# Substitutions in a nanobody against a YgjP-like metallopeptidase domain

The target is a YgjP-like metallopeptidase domain-containing protein from Campylobacterales.

Target sequence: MRVEYGTETIEFKITRSKKAKNTYITVDRDNGVVVKAPEGVLDDEIASMVKSKAKWIVQKLEEVGSEVEHGEIVTGSRLFYLGKSYYVEIIRQNRKDIEVTFIHSKFKIYTPKHYNQIELNEAIDRFYKQKAEEKITKLVKKFSATMKLYPEYVGFRKSKTKWGSCSQRDRITFNPEVMKLSSSLIEYVVIHELAHIAYKNHSKEFWKLIKKYMSDYTEKEKQLRVFEKKV

Starting nanobody sequence: QVQLVESGGGLVQAGGTLKLSCAASGSISSIDDMAWYRQAPGKQRELVASINILGDPDYADSVKGRFTISKDNAENTLYLRMNSLKPEDTAVYYCKALLWEGNRFLRYWGQGTQVTVSS

In silico complex, binder last:
Amino acid sequence: MRVEYGTETIEFKITRSKKAKNTYITVDRDNGVVVKAPEGVLDDEIASMVKSKAKWIVQKLEEVGSEVEHGEIVTGSRLFYLGKSYYVEIIRQNRKDIEVTFIHSKFKIYTPKHYNQIELNEAIDRFYKQKAEEKITKLVKKFSATMKLYPEYVGFRKSKTKWGSCSQRDRITFNPEVMKLSSSLIEYVVIHELAHIAYKNHSKEFWKLIKKYMSDYTEKEKQLRVFEKKV
Amino acid sequence: QVQLVESGGGLVQAGGTLKLSCAASGSISSIDDMAWYRQAPGKQRELVASINILGDPDYADSVKGRFTISKDNAENTLYLRMNSLKPEDTAVYYCKALLWEGNRFLRYWGQGTQVTVSS
């Protein structure tokens, strides 16, 4: 099905379920725009809802498309920070190194006249690592005290598959890209890795400990899975 | 480097009161957690009370209601006020500090102060 929004055409798929109680719209890289609806909801009602959300859908499609097609960052690109997507402005200057700043809800990246995307991505990675070190250190100190679980060491290493890990010797490693997550999800990741000091596997005891310090952890797990589709 | 010096121990009769002090000195940028431990002869060192970076105290069940932990941030000094002392409280009392440095919690211990409670 499709609806019109200005000069845009939004194509979407409808999935109906007898067990569904609500109608909702998802936008992700793999499936595009999908509407999940109860059996009794009419196609016209779904089309009206998609049209009412069209601005949000178009924005989400742009965000997902940019992430899929692009290792290249230019003015007009977007980067996630603390759960939100922000505009990137590239500012060429007479300088040697790339500097990534975040100010007034946007990224300002100051570059030499000539640079390549590898250098730019490395500078962005340094920004995330610096911010992760600052925020994660505060959270580890807070939750280590609260949970009475103290890591042997805290490190930072980029990973394609994990937000964090805990070794058998209580060495915790965080992915600096946790800084793309909302603050509450970052807290969840920290609590999760600290709990591995007490329980190395995802046993019942592990989840009981998580629930003690974050009672809504199942919602956090769901939110994390949804966010992982965006990045 | 951080040094911890305990004081205020001594001999006291059952039911009495003592106040222990732990002065922290040296290169102190931030102390994340401070605690009192005790060790009776022939026993393992055990946690008595702690105070975290947020100022929240925690107590072993055996001392709840009798002991009060506090911290003077201006003086970098940890205190333990011990009321209603029992012979079972007889031990060497140690001050412990945790300092975050180099992406780890470094542990510092004092030399201890003797507390003896006579019946």
């Amino acid at each position: 099905m499709r609806v019109e929004y200005g000069t845009e055409t939004i194509e979407f798929k409808i999935t109906r379920s007898k067990k569904a109680k609500n109608t909702y719209i998802t936008v992700d890289r793999d499936n595009g725009v999908v509407v999940k609806a109860p059996e009794g909801v009419l196609d016209d009602e779904i089309a009206s809802m998609v049209k009412s959300k069209a601005k949000w859908i178009v924005q989400k499609l742009e965000e997902v498309g940019s992430e899929v097609e692009h290792g290249e960052i230019v003015t007009g690109s977007r980067l996630f920070y603390l759960g939100k997507s922000y505009y990137v402005e590239i500012i060429r200057q007479n300088r040697k190194d790339i500097e990534v700043t975040f100010i007034h809800s946007k990224f300002k990246i100051y570059t030499p006249k000539h640079y390549n995307q590898i250098e730019l991505n490395e500078a962005i990675d340094r920004f995330y690592k610096q911010k992760a070190e600052e925020k994660i250190t505060k959270l580890v100190k807070k939750f280590s005290a609260t949970m009475k679980l103290y890591p042997e060491y805290v490190g930072f290493r980029k990973s394609k598959t994990k937000w964090g890990s805990c070794s058998q010797r209580d060495r915790i490693t965080f992915n600096p890209e946790v800084m793309k997550l909302s603050s509450s999800l970052i807290e969840y990741v920290v609590i999760h890795e600290l709990a591995h000091i007490a329980y190395k596997n995802h046993s019942k005891e592990f989840w009981k400990l998580i629930k003690k310090y974050m009672s809504d952890y199942t919602e956090k797990e769901k939110q994390l899975r949804v966010f992982e589709k965006k990045v | 480097q951080v040094q911890l010096v305990e004081s205020g121990g001594g001999l006291v009769q059952a039911g009495g009161t003592l106040k222990l002090s732990c002065a922290a000195s040296g290169s102190i940028s931030s102390i994340d957690d401070m605690a009192w431990y005790r060790q009776a002869p022939g026993k393992q060192r055990e946690l008595v009370a702690s105070i975290n970076i947020l100022g929240d105290p925690d107590y072993a069940d055996s001392v709840k209601g009798r002991f009060t932990i506090s911290k003077d941030n201006a003086e970098n000094t940890l205190y333990l006020r011990m009321n209603s002392l029992k012979p079972e409280d007889t031990a060497v009392y140690y001050c412990k500090a945790l300092l975050w440095e180099g992406n780890r919690f470094l542990r510092y211990w004092g030399q201890g102060t003797q507390v003896t409670v006579s019946s």

All structures and outcomes here are computed predictions, with no experimental check.

## Trial 1: F105Y

F105Y, compared with the starting design, is predicted to enhance affinity for the target. Phe105, in the binder's CDR3, lies against target Lys141, Ser144, Tyr150 and Pro151, and tyrosine keeps all but Lys141. Elsewhere, binder Arg107 gains a salt bridge to target Glu152 and binder Asp33 settles against target Tyr150, while binder Asp32 and Asn52 let go of target Lys141 and Ala145, respectively.

The added hydroxyl has no clear partner, so the benefit may come from this wider adjustment. F105Y is carried forward.

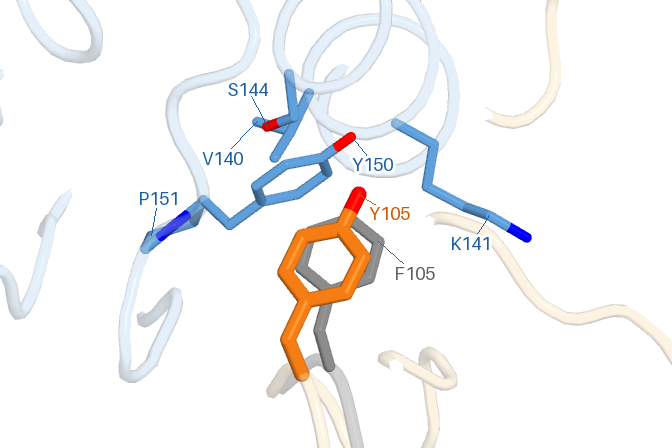
F105Y with target Val140, Lys141, Ser144, Tyr150 and Pro151, showing the old side chain in gray, the new one in orange and target residues in blue. Here and below, any dashes link polar atoms that lie close in one sampled model; a bond that most other predictions lack is treated as absent in the text.

## Trial 2: L99R

It seems that L99R, placed in the best design so far, is favorable to predicted binding. Neither leucine nor arginine makes lasting contact with the target from this CDR3 position, and binder Asp33 loses its hydrogen bond to target Tyr150. The contacts don't explain the gain, but L99R is kept alongside F105Y.

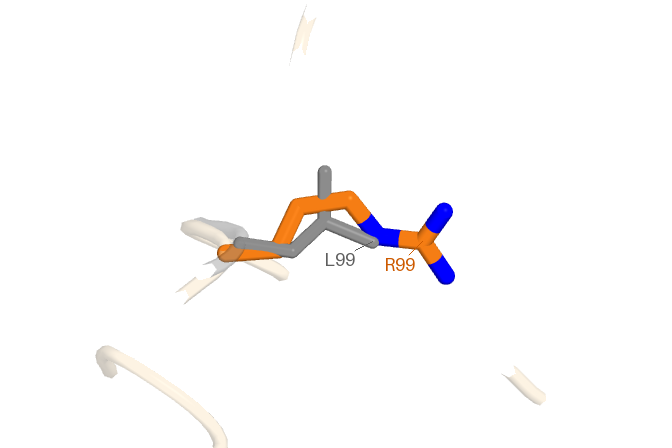
L99R, with no target residue near enough to draw.

## Trial 3: W100E+N103V+R104Y

The W100E+N103V+R104Y variant shows much poorer predicted binding. Before these CDR3 changes, binder Trp100 covers target Thr137, Val140, Lys141 and Val154. Binder Asn103 and Arg104 rest on target Tyr153, and Asn103 shares a backbone hydrogen bond with target Val154.

The variant can't be placed reliably, so there are no new contacts to read. Putting a carboxylate where an indole covered two valines is a plausible cost, though the three substitutions can't be separated. None is kept.

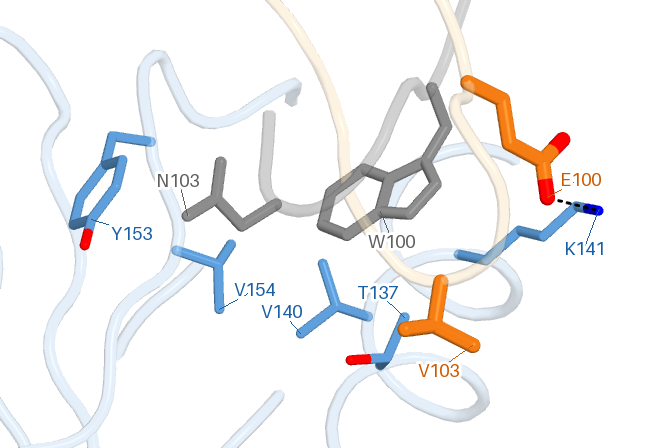
W100E and N103V with target Thr137, Val140, Lys141, Tyr153 and Val154.

## Trial 4: D33L+D56Y+Y105W

If I had to sum up the prediction for D33L+D56Y+Y105W in a word, it'd be worse. In CDR1, Leu33 touches target Tyr150 as aspartate does. In CDR2, Asp56 only grazes target Lys148, and Tyr56 finds no stable partner. Binder Trp105 keeps the tyrosine's contacts, adding target Lys141 and a hydrogen bond to target Ser144.

However, binder Asn52, Leu54 and Pro57 lose interactions with target Ala145 and Lys148. This looser CDR2 may outweigh what the bigger ring adds, and the set is dropped.

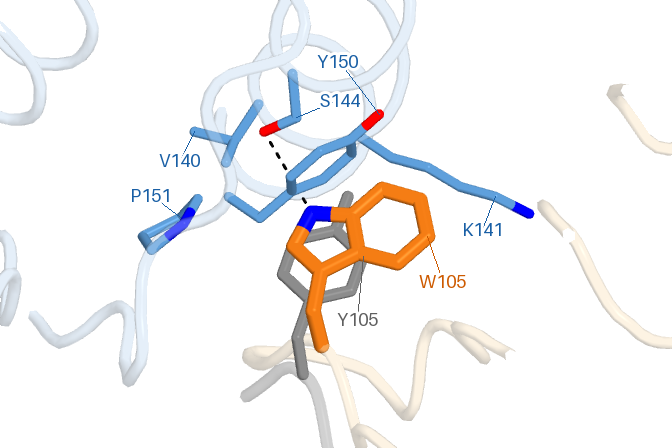
Y105W with target Val140, Lys141, Ser144, Tyr150 and Pro151.

## Trial 5: L54D

The predicted binding outcome for L54D, against the best design so far, is a loss. Leu54 in CDR2 leans on Ala145 of the target helix, whereas aspartate makes no persistent contact. The backbone of binder Pro57 also loses its hydrogen bond to target Lys148, although binder Asp33 regains its bond to target Tyr150.

An alanine methyl offers a carboxylate nothing in exchange for shedding water, which may explain the result. Leu54 stays for now.

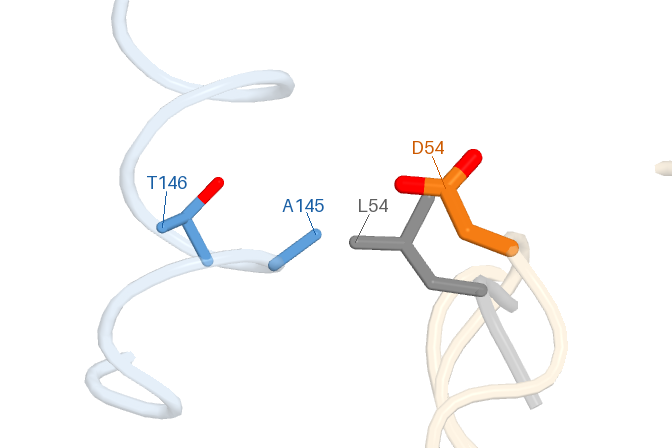
L54D with target Ala145 and Thr146.

## Trial 6: L54F+P57I+Y105F

The L54F+P57I+Y105F variant loses a great deal of predicted affinity. Binder Phe54 reaches target Lys142 as well as Ala145, and binder Phe105 keeps the tyrosine's partners. Ile57, in CDR2, lacks the proline's backbone hydrogen bond to target Lys148, which now pairs with binder Asp33 and Ser50.

Rearranging the binder around that lysine may be costly, as may reversing the favorable F105Y. The set is discarded.

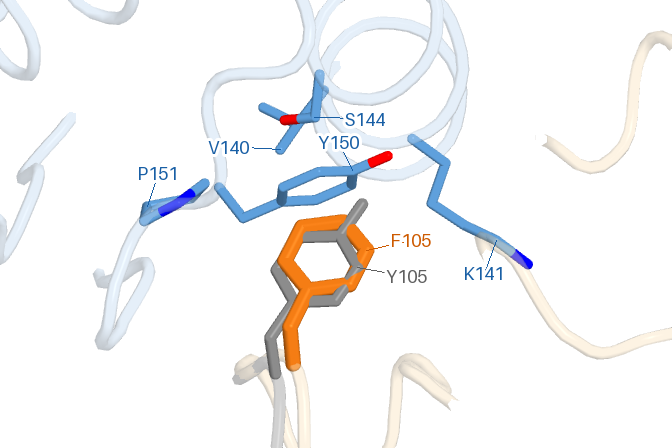
Y105F with target Val140, Lys141, Ser144, Tyr150 and Pro151.

## Trial 7: Y105G

Y105G, compared with the best design so far, is predicted to reduce affinity sharply. It removes the ring that sits on target Ser144, Tyr150 and Pro151, and no dependable binding pose emerges. Glycine also frees the backbone, so the cause could be a floppier CDR3 as much as the missing ring. Tyr105 is retained.

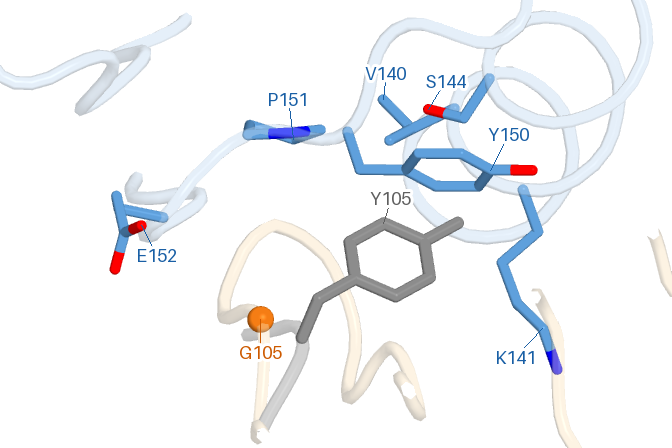
Y105G laid onto the earlier design's pose, with target Val140, Lys141, Ser144, Tyr150, Pro151 and Glu152.

## Trial 8: L54D+W100F+Y105F

It seems that L54D+W100F+Y105F is strongly unfavorable to predicted binding. It puts a charge beside target Ala145, shrinks the ring over target Val140 and Val154, and removes the hydroxyl at binder position 105. The resulting pose is too uncertain to interpret.

Asp54 and Phe105 have each fared worse in single comparisons, so W100F can't take the blame alone. Nothing is carried forward.

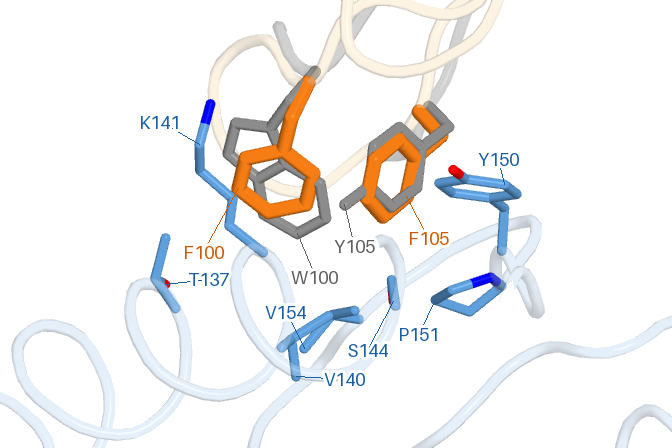
Y105F and W100F with target Thr137, Val140, Lys141, Ser144, Tyr150, Pro151 and Val154.

## Trial 9: N103E

The N103E variant shows poorer predicted binding. Like asparagine, binder Glu103 rests on target Tyr153 and pairs with the backbone of target Val154, and it even adds a hydrogen bond to that tyrosine. Meanwhile, binder Trp100 slips off target Val140.

My reading is that the extra polar contact doesn't repay a less snugly seated tryptophan. Asn103 stays.

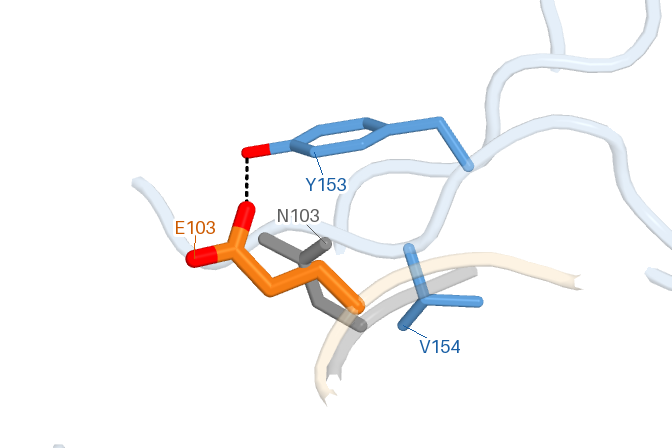
N103E with target Tyr153 and Val154.

## Trial 10: D33Y+W100F+Y105F

Summed up briefly, the prediction for D33Y+W100F+Y105F is far worse. Binder Tyr33 still meets target Tyr150. Binder Phe100 keeps target Thr137, Lys141 and Val154 but misses Val140, which binder Phe105 now touches. The backbone bond from binder Pro57 to target Lys148 also goes.

As in trial 9, a loss accompanies position 100 leaving that valine, which is suggestive but doesn't isolate a cause. The set is dropped.

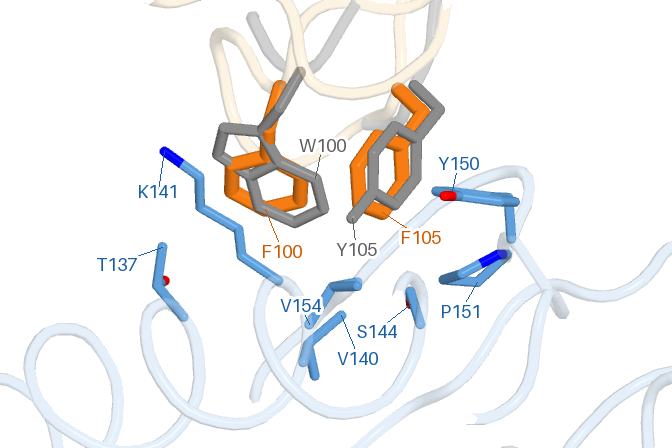
Y105F and W100F with target Thr137, Val140, Lys141, Ser144, Tyr150, Pro151 and Val154.

## Trial 11: Y105S

The predicted binding outcome for Y105S, against the best design so far, is a wash. The ring's contacts disappear, but binder Ser105 hydrogen bonds to the backbone of target Pro151 and pairs backbone to backbone with target Glu152. Binder Asp32 and Asn103 gain hydrogen bonds to target Tyr150 and Val154, respectively, and binder Trp100 trades target Thr137 for Pro151.

A small polar residue apparently lets CDR3 lie closer to the target backbone, offsetting the lost packing. Glycine, more flexible and lacking a hydroxyl, may be unable to do this. With no clear gain, Tyr105 stays.

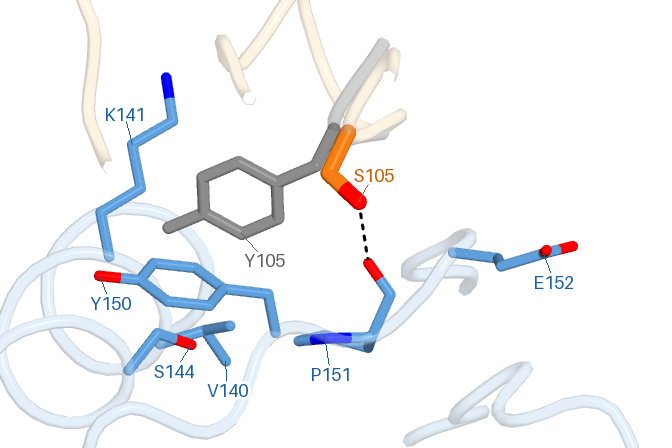
Y105S with target Val140, Lys141, Ser144, Tyr150, Pro151 and Glu152.

## Trial 12: L98F

The L98F variant loses much of its predicted affinity. Leu98 in CDR3 sits against target Tyr150, and with phenylalanine there the binder has no trustworthy placement. A larger, rigid ring may simply not fit beside that tyrosine. The substitution is not kept.

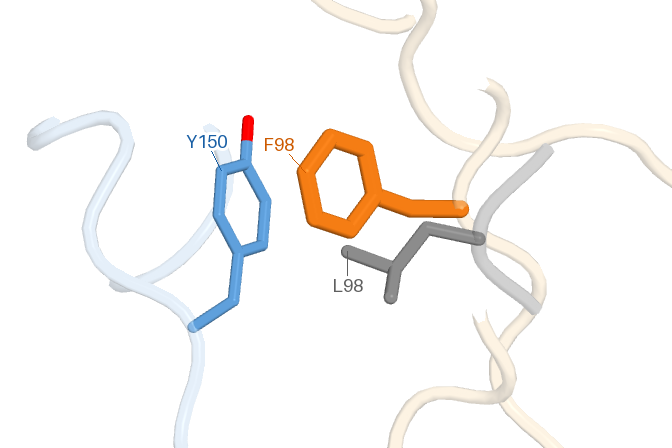
L98F with target Tyr150.

## Trial 13: L54I+L98I+Y105T

L54I+L98I+Y105T, compared with the best design so far, is predicted to enhance affinity. Binder Ile54 gives up the contact with target Ala145, while binder Ile98 stays on target Tyr150. Binder Thr105 replaces ring packing with the same bonds serine makes to the backbone of target Pro151 and Glu152. Binder Asp32 and Asp33 both gain hydrogen bonds to target Tyr150, and binder Trp100 again shifts from target Thr137 to Pro151.

Threonine combines a hydroxyl with a preference for extended backbones, which could suit this pairing, but either isoleucine may contribute too. All three are carried forward.

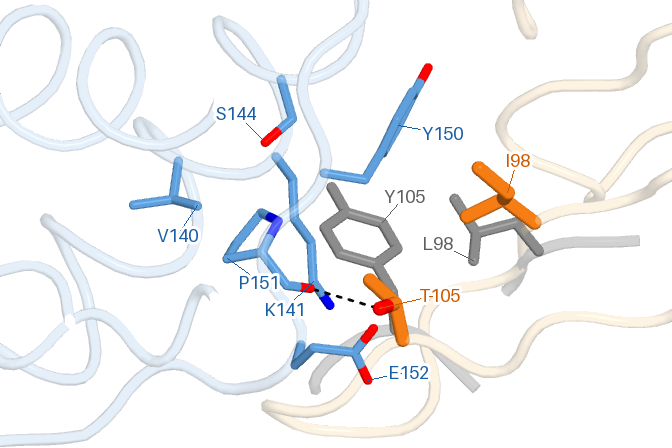
Y105T and L98I with target Val140, Lys141, Ser144, Tyr150, Pro151 and Glu152.

## Trial 14: D32V+S50W+N52L

It seems that D32V+S50W+N52L is highly unfavorable to predicted binding. In CDR1, Val32 touches target Tyr150 but lacks the backbone hydrogen bond Asp32 makes. In CDR2, Trp50 presses on target Lys148, which serine only brushes. Binder Leu52 contacts target Ala145 but loses the asparagine's bond to that residue's backbone.

Binder positions 52, 56 and 58 all release target Lys148. Hydrophobic bulk looks like a poor replacement for this polar network, and the set is dropped.

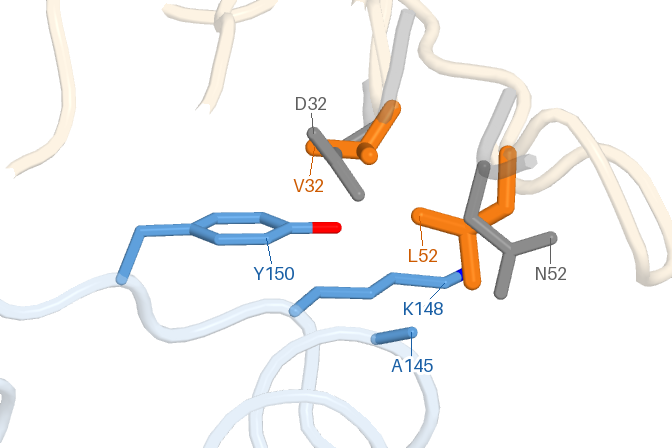
N52L and D32V with target Ala145, Lys148 and Tyr150.

## The best design and what the target wants

The best design overall comes from trial 13. It carries L54I+L98I+L99R+F105T relative to the starting nanobody and is predicted to bind far better than it.

Final sequence: QVQLVESGGGLVQAGGTLKLSCAASGSISSIDDMAWYRQAPGKQRELVASINIIGDPDYADSVKGRFTISKDNAENTLYLRMNSLKPEDTAVYYCKAIRWEGNRTLRYWGQGTQVTVSS

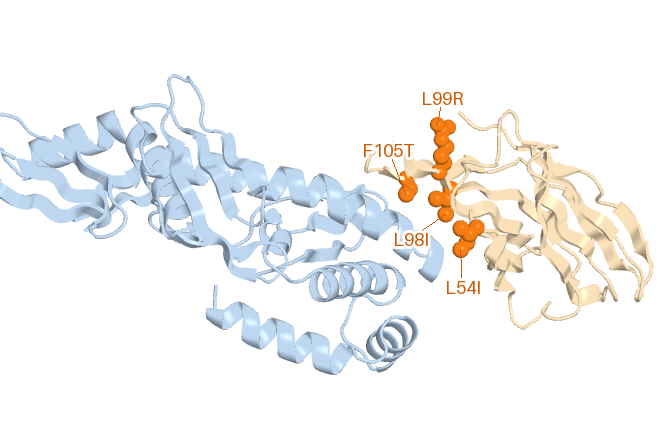
The final complex, with the target in pale blue, the binder in pale orange and side chains that differ from the start as orange spheres.

The predictions favor a CDR3 that hydrogen bonds along the target backbone from Pro151 to Val154. On the binder, that means asparagine at 103 and, in the best combination, threonine at 105, where tyrosine and serine also serve. Binder Trp100 supplies a broad ring over target Val140, Lys141, Pro151 and Val154. Every variant replacing it fares far worse, though always with other substitutions present.

Around target Tyr150, the favored binder has leucine or isoleucine at 98 and hydrogen bonds from Asp32, Asp33 and Arg107, the last also forming a salt bridge with target Glu152. Around target Lys148, it keeps the small polar residues Asn52, Asp56 and Asp58. Binder Arg99 helps for reasons the contacts don't reveal.

The predictions argue against aspartate at binder position 54, phenylalanine at 98, glutamate at 103 and glycine at 105. More tentatively, since the evidence comes from combined substitutions, they also disfavor adding hydrophobic bulk to the polar parts of CDR1 and CDR2.